User: The target is an MBG domain-containing protein from Flavobacterium flabelliforme.

Target sequence: STTDALLTVTPKAINVSVVADNKTKVYGDANPVLTAVVTGTVNGDVIDYTLSTTATTTSAVGSYPIAVALGSNPNYTISTTDALLMVTPKAINVS

Starting nanobody, numbered sequentially along the chain: QVQLQESGGGLVQAGGSLRLSCAASGNISSLDLAGWYRQAPGKEREFVAAILKNGRADYADSVKGRFTISRDNAKNTVYLQMNSLKPEDTAVYYCASGEWKYWGQGTQVTVSS

A model of the two together, with the target as the first chain:
Amino acid sequence: STTDALLTVTPKAINVSVVADNKTKVYGDANPVLTAVVTGTVNGDVIDYTLSTTATTTSAVGSYPIAVALGSNPNYTISTTDALLMVTPKAINVS
Amino acid sequence: QVQLQESGGGLVQAGGSLRLSCAASGNISSLDLAGWYRQAPGKEREFVAAILKNGRADYADSVKGRFTISRDNAKNTVYLQMNSLKPEDTAVYYCASGEWKYWGQGTQVTVSS
């Protein structure tokens, strides 16, 4: 674009959200597969992001963060929403 | 180090309500994940609820639908609204943060039948 106002105006960033899903597991289990819902993309674009949690197999009963980390996504303005992984007590048989 | 101070405990009849507060000072970054645990006499400490800075929350099954965790980020304060209280909710309630590294002193909640 050189002189067209539609082409010379700063393009609006396309708004995308990446919302991580809450998860649960029993103490001692491996972490579940982490997932997120991505909305607002166009042209079938894939958003570059990763999900991680600080919970491990030995994490005590309670909740732990599931964090969204963005990679490079130059055509989008992205909001992220972290989630929780709840570790629940393990039932044991006492006899 | 963060300092956590609970308040709002007390004696209440079954079916009643209480609101607990947890005020934080010092290194408040640990409040990115905060929550409540409880311990009844003779029992293990039990997870109650947790909340992220963004407001997303989780609840133990035993309190879902009755308790609500919330936060005021401007005041560095986390709340637990406890409705429809039952005698089995009687416990010392602890505020915790920093992925459960930091703990308050606890506040007693007693629910009479």

Every structure and outcome discussed here is a computed prediction, and none comes from a measured affinity.

How is predicted binding affected by the swap R56N in the binder?

Model: Negatively. The binder's R56, in CDR2, hydrogen-bonds to the backbone of target A20 and D82 and rests against T81 and A83. Asparagine keeps only the bond to D82, probably because it is too short to span both stretches of the target. The starting design remains the running best.

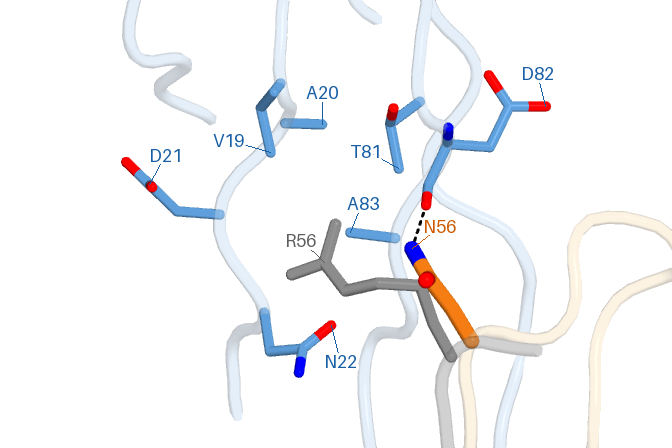
R56N near target A20, T81, D82 and A83, with the old side chain gray, the new one orange and the target's residues blue. These views use one predicted model apiece and draw its polar contacts as dashes; some don't hold up in repeat predictions, and the text doesn't count them.

User: Sort R56K into one of three bins: predicted stronger binder, weaker binder, or no change.

Model: Weaker binder, by a wide predicted margin. Lysine preserves the positive charge, yet the nanobody no longer settles into a reliable pose. This suggests that charge is not enough, and that arginine's broad guanidinium group matters for bonding to the target backbone in two places. The contacts don't explain why lysine fares worse than asparagine.

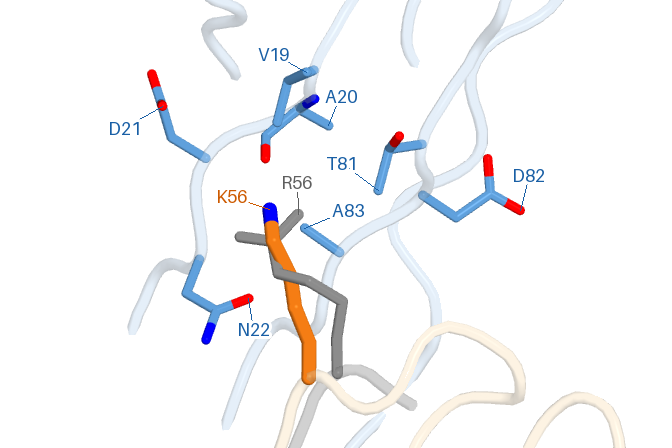
R56K beside target A20, T81, D82 and A83.

User: Tighter or looser predicted binding after L52N?

Model: Tighter. The binder's L52, in CDR2, lies against target D82, A83 and L84, whereas asparagine hydrogen-bonds to the D82 backbone. Other binder residues adjust too: K53 gains a salt bridge with target D82, N54 meets T81, and D58 meets S63. In exchange, the binder's Y37 loses its bond to the target V61 backbone, and R56 comes away from A83.

A small amide seems to suit this exposed backbone better than a hydrocarbon does, and may help seat the whole loop. L52N is carried forward as the running best.

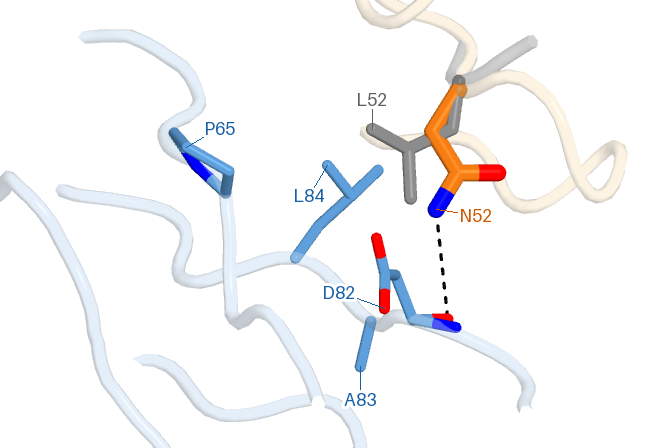
L52N beside target D82, A83 and L84.

User: What does N54F do to predicted binding?

Model: It hurts it badly. The binder's N54, also in CDR2, touches target T81 and hydrogen-bonds to the D82 backbone. With phenylalanine, no dependable complex emerges. The ring cannot make a side-chain hydrogen bond and may be too bulky for this turn of the loop.

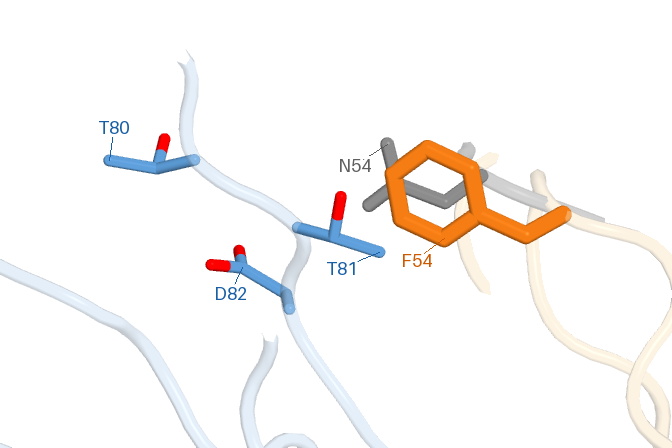
N54F beside target T80, T81 and D82.

User: Which bin does the prediction give E99I: stronger binder, weaker binder, or no change?

Model: Weaker binder, with a large predicted drop. The binder's E99, in CDR3, hydrogen-bonds to target T54 and leans on both T54 and P65. The isoleucine variant has no clear docking position. Isoleucine offers nonpolar surface but nothing to pair with a threonine hydroxyl, so glutamate's reach and polar tip probably both count.

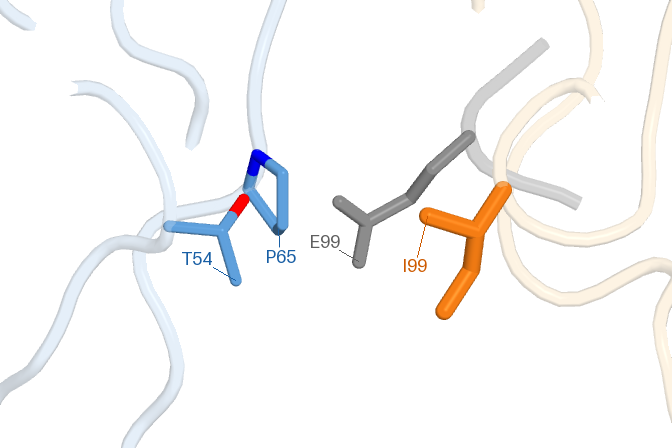
E99I, overlaid on the earlier pose, with target T54 and P65.

User: Is binding expected to be tighter or looser after D58V?

Model: Much looser. In the running best, the binder's D58, at the end of CDR2, hydrogen-bonds to target S63 and sits against S63, L84 and M86. Valine might seem a match for leucine and methionine, but the placement of the nanobody becomes uncertain. The bond to the serine is likely worth more than added hydrophobicity.

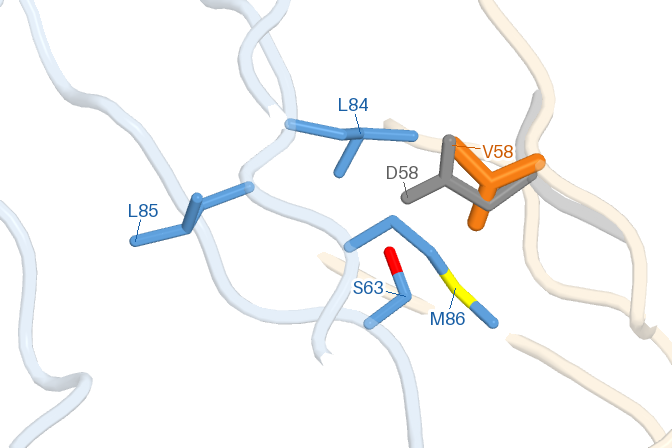
D58V, overlaid on the earlier pose, with target S63, L84 and M86.

User: How is modelled binding affected by K53Y?

Model: Very negatively. The binder's K53, in CDR2, forms the salt bridge with target D82 that arrives with L52N. Tyrosine is neutral and cannot replace that pairing, and the variant finds no convincing fit. Losing the charge is a plausible cause, although the ring's bulk could also play a part.

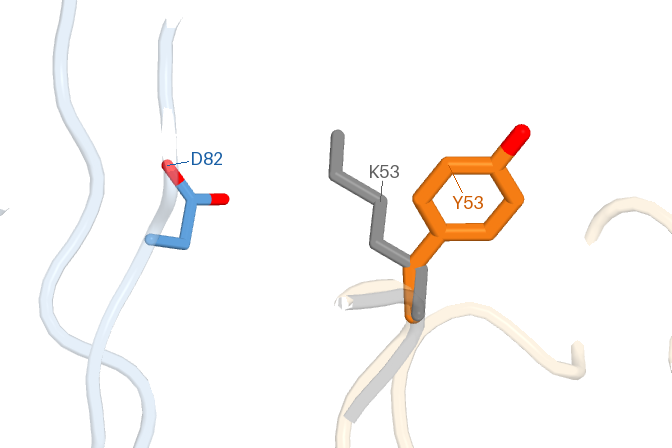
K53Y, overlaid on the earlier pose, with target D82.

User: Where does N52R fall in the predictions: stronger binder, weaker binder, or no change?

Model: Weaker binder, and far weaker as modelled. The binder's N52 bonds to the backbone of target D82, and with arginine there the complex is poorly defined. A positive charge near an aspartate sounds attractive, but this position lies close against the target, where such a long side chain probably lacks room.

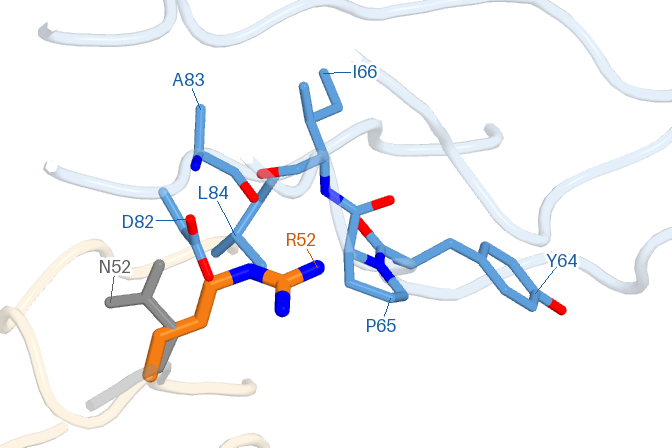
N52R, overlaid on the earlier pose, with target Y64, P65, D82, A83 and L84.

User: Does K53N make predicted binding tighter or looser?

Model: Considerably looser. Asparagine is small and polar, but it cannot form the binder's salt bridge to target D82, and no trustworthy pose remains. Since a compact neutral residue fares as poorly as a bulky one, the missing positive charge becomes the likelier explanation.

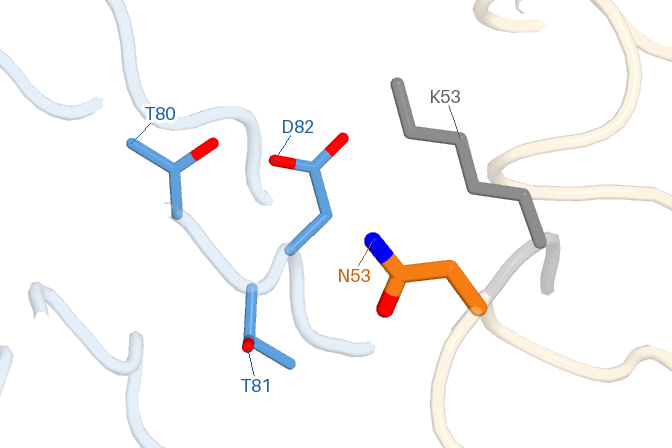
K53N beside target T80, T81 and D82.

User: How is predicted binding affected by R56N, this time on top of L52N?

Model: Negatively, and by a lot. In the running best, the binder's R56 still bonds to the backbone of target A20 and D82. On the starting design this swap retains the D82 bond, but here it leaves the whole arrangement in doubt. The readjusted interface may lean more heavily on arginine's reach, though the contacts don't settle that.

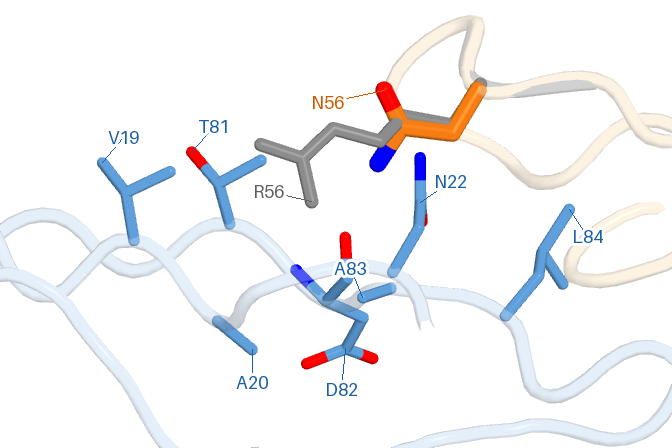
R56N, overlaid on the earlier pose, with target A20, T81, D82 and A83.

User: Sort D58Y by its prediction: stronger binder, weaker binder, or no change.

Model: Weaker binder, with a steep computed loss. The nanobody docks in a different pose, in which its Y58 lies against target P65, A67 and D82 and hydrogen-bonds to D82. The position's contacts with target S63, L84 and M86 are gone. Tyrosine probably cannot fit the aspartate's site, and its new contacts do not compensate.

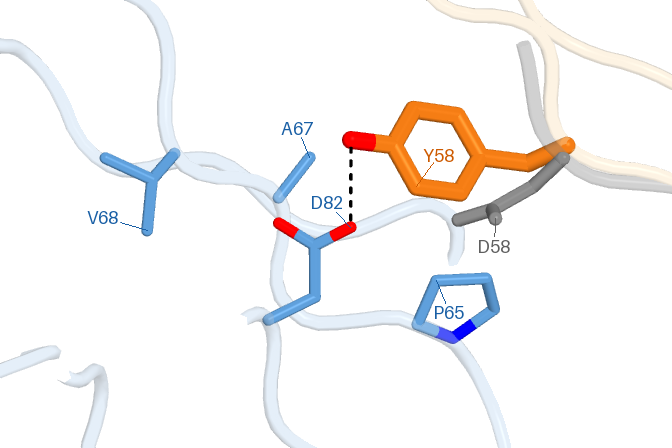
D58Y, with the old binder overlaid on the new pose, near target P65, A67 and D82.

User: Tighter or looser modelled binding after D58G?

Model: Far looser. Glycine removes the side chain that bonds to target S63 and covers L84 and M86, and the binder gets no settled placement. Crowding cannot be the problem this time. Together with valine and tyrosine, this suggests that the site needs a short polar side chain, although glycine may also make the binder too flexible.

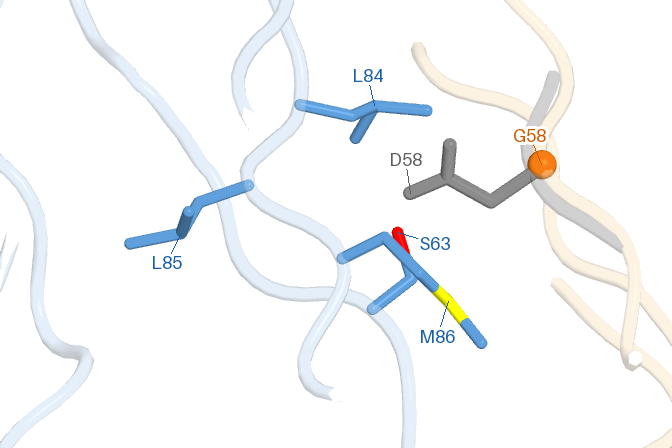
D58G, overlaid on the earlier pose, with target S63, L84 and M86.

User: What effect does L33K have on expected binding?

Model: A strongly negative one. The binder's L33, in CDR1, rests on target Y64, and the lysine variant yields no credible docking. The swap likely pushes a charge into a largely nonpolar patch, where shedding its water would be costly.

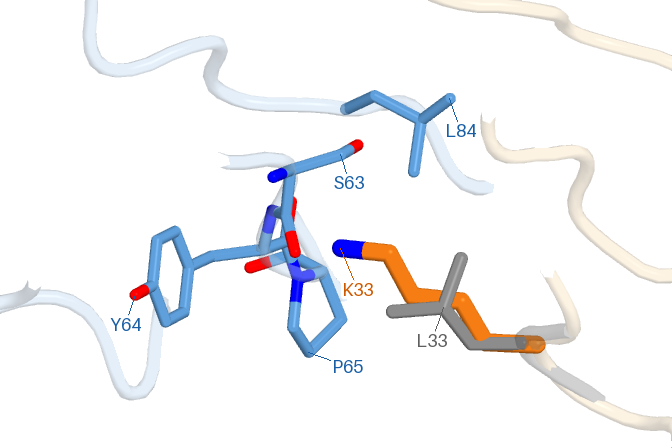
L33K, overlaid on the earlier pose, with target S63, Y64, P65 and L84.

User: Pick a predicted bin for N52D: stronger binder, weaker binder, or no change.

Model: Weaker binder, with a large modelled loss. Aspartate has almost the shape of the binder's N52, yet the prediction cannot place this variant with confidence. It lacks the amide group that presumably donates the hydrogen bond to the target D82 backbone, and it brings a negative charge near that acidic residue. Position 52 appears to need something both compact and neutral.

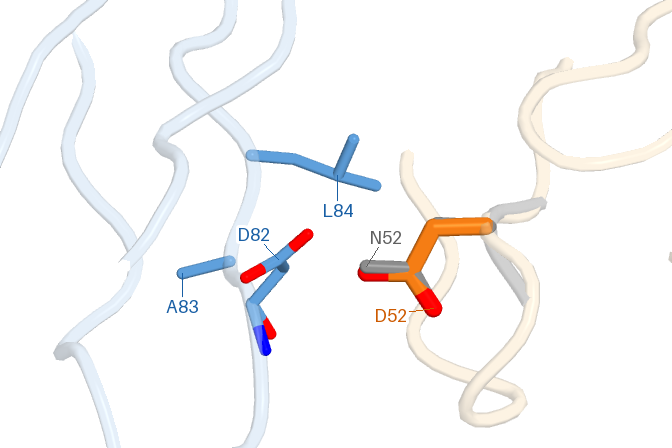
N52D, overlaid on the earlier pose, with target D82, A83 and L84.

User: Is the computed binding tighter or looser with Y59D?

Model: Looser. The binder's Y59, at the far edge of CDR2, only grazes target M86, and aspartate does the same, so the contacts don't account for the loss. The tyrosine may help support the nanobody's own structure next to D58.

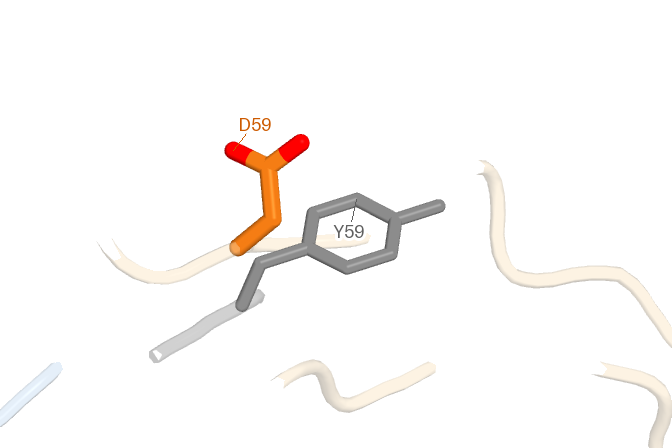
Y59D, with no target residue close enough to be drawn.

User: How is predicted binding affected by K53R?

Model: It isn't, really. Arginine keeps the salt bridge with target D82, and the binder's R56 picks up contact with T81 without a clear benefit. Set beside tyrosine and asparagine, this supports the idea that position 53 needs a long, positively charged side chain, with either kind serving. The running best keeps its lysine.

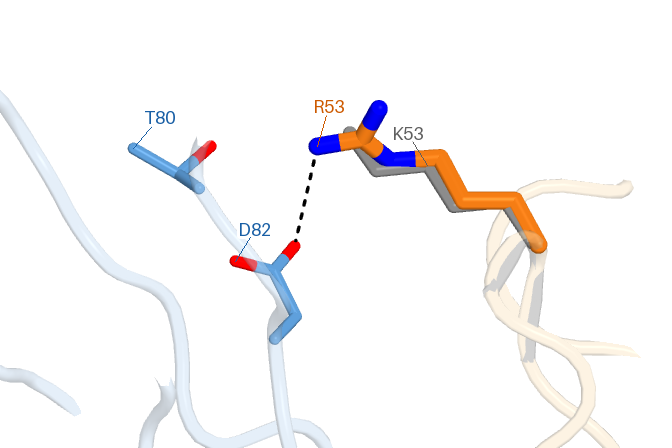
K53R beside target T80 and D82.

User: Which predicted bin takes R56M: stronger binder, weaker binder, or no change?

Model: Weaker binder, and the predicted drop is large. Methionine is long and flexible, but it cannot reproduce arginine's hydrogen bonds to the backbone of target A20 and D82, and no well-defined complex results. Length alone, charge alone and a short amide all fall short here, which points to the guanidinium group on its long stalk.

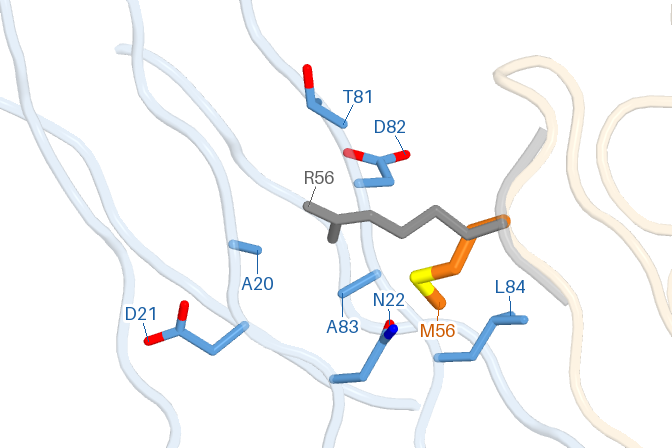
R56M, overlaid on the earlier pose, with target A20, T81, D82 and A83.

User: Tighter or looser predicted binding after W100L?

Model: Tighter. The binder's W100, in CDR3, hydrogen-bonds to the backbone of target S63, while leucine makes no consistent contact with the target. Meanwhile, the binder's L33 gains contact with target P65 and L84. Removing the large ring may let that nonpolar patch close up, outweighing the lost bond. W100L is carried forward into the running best.

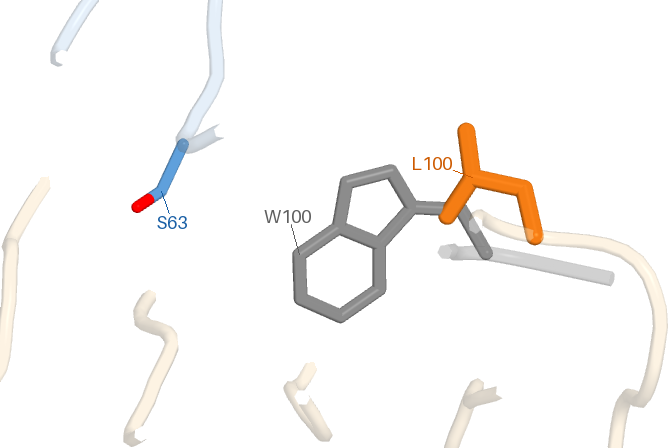
W100L beside target S63.

User: Which design comes out best overall?

Model: The one carrying L52N+W100L. It has a confidently modelled interface and is predicted to bind far better than the starting nanobody.

Its sequence is: QVQLQESGGGLVQAGGSLRLSCAASGNISSLDLAGWYRQAPGKEREFVAAINKNGRADYADSVKGRFTISRDNAKNTVYLQMNSLKPEDTAVYYCASGELKYWGQGTQVTVSS

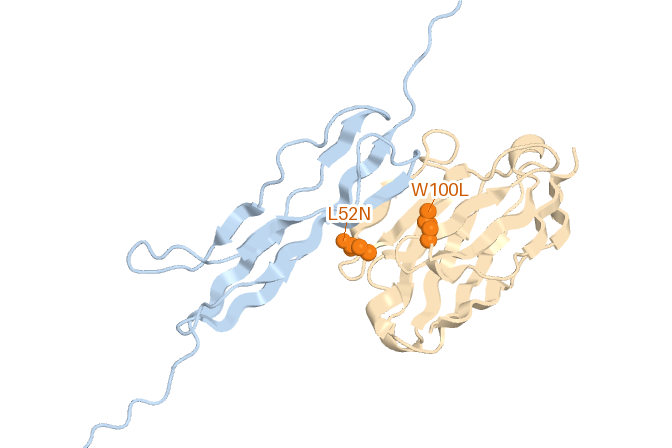
The whole final complex, with the target pale blue, the binder pale orange and the side chains changed by L52N+W100L as orange spheres.

User: What does this target want from a binder?

Model: The predictions favor a cluster of polar CDR2 side chains around target D82. The binder's N52 and N54 offer compact, neutral amides to its backbone, lysine or arginine at 53 pairs with its charge, and R56 links its backbone to that of target A20.

Elsewhere, they favor a short hydrogen-bonding residue at 58, aspartate among those tried, facing target S63, and glutamate at 99 reaching target T54. The binder's L33 supplies nonpolar contact with target Y64, P65 and L84. Its framework residue F47 covers target G62, S63 and M86, though no swap tests its importance. Leucine is preferred to tryptophan at 100, and tyrosine to aspartate at 59.

They argue against aromatic rings at binder positions 53, 54 and 58, charged residues at 33 and 52, a neutral residue at 53, and replacing R56, even with lysine. Trading the hydrogen-bonding side chains at 54, 56, 58 or 99 for hydrophobic ones is also best avoided, as each such swap brings a large predicted loss.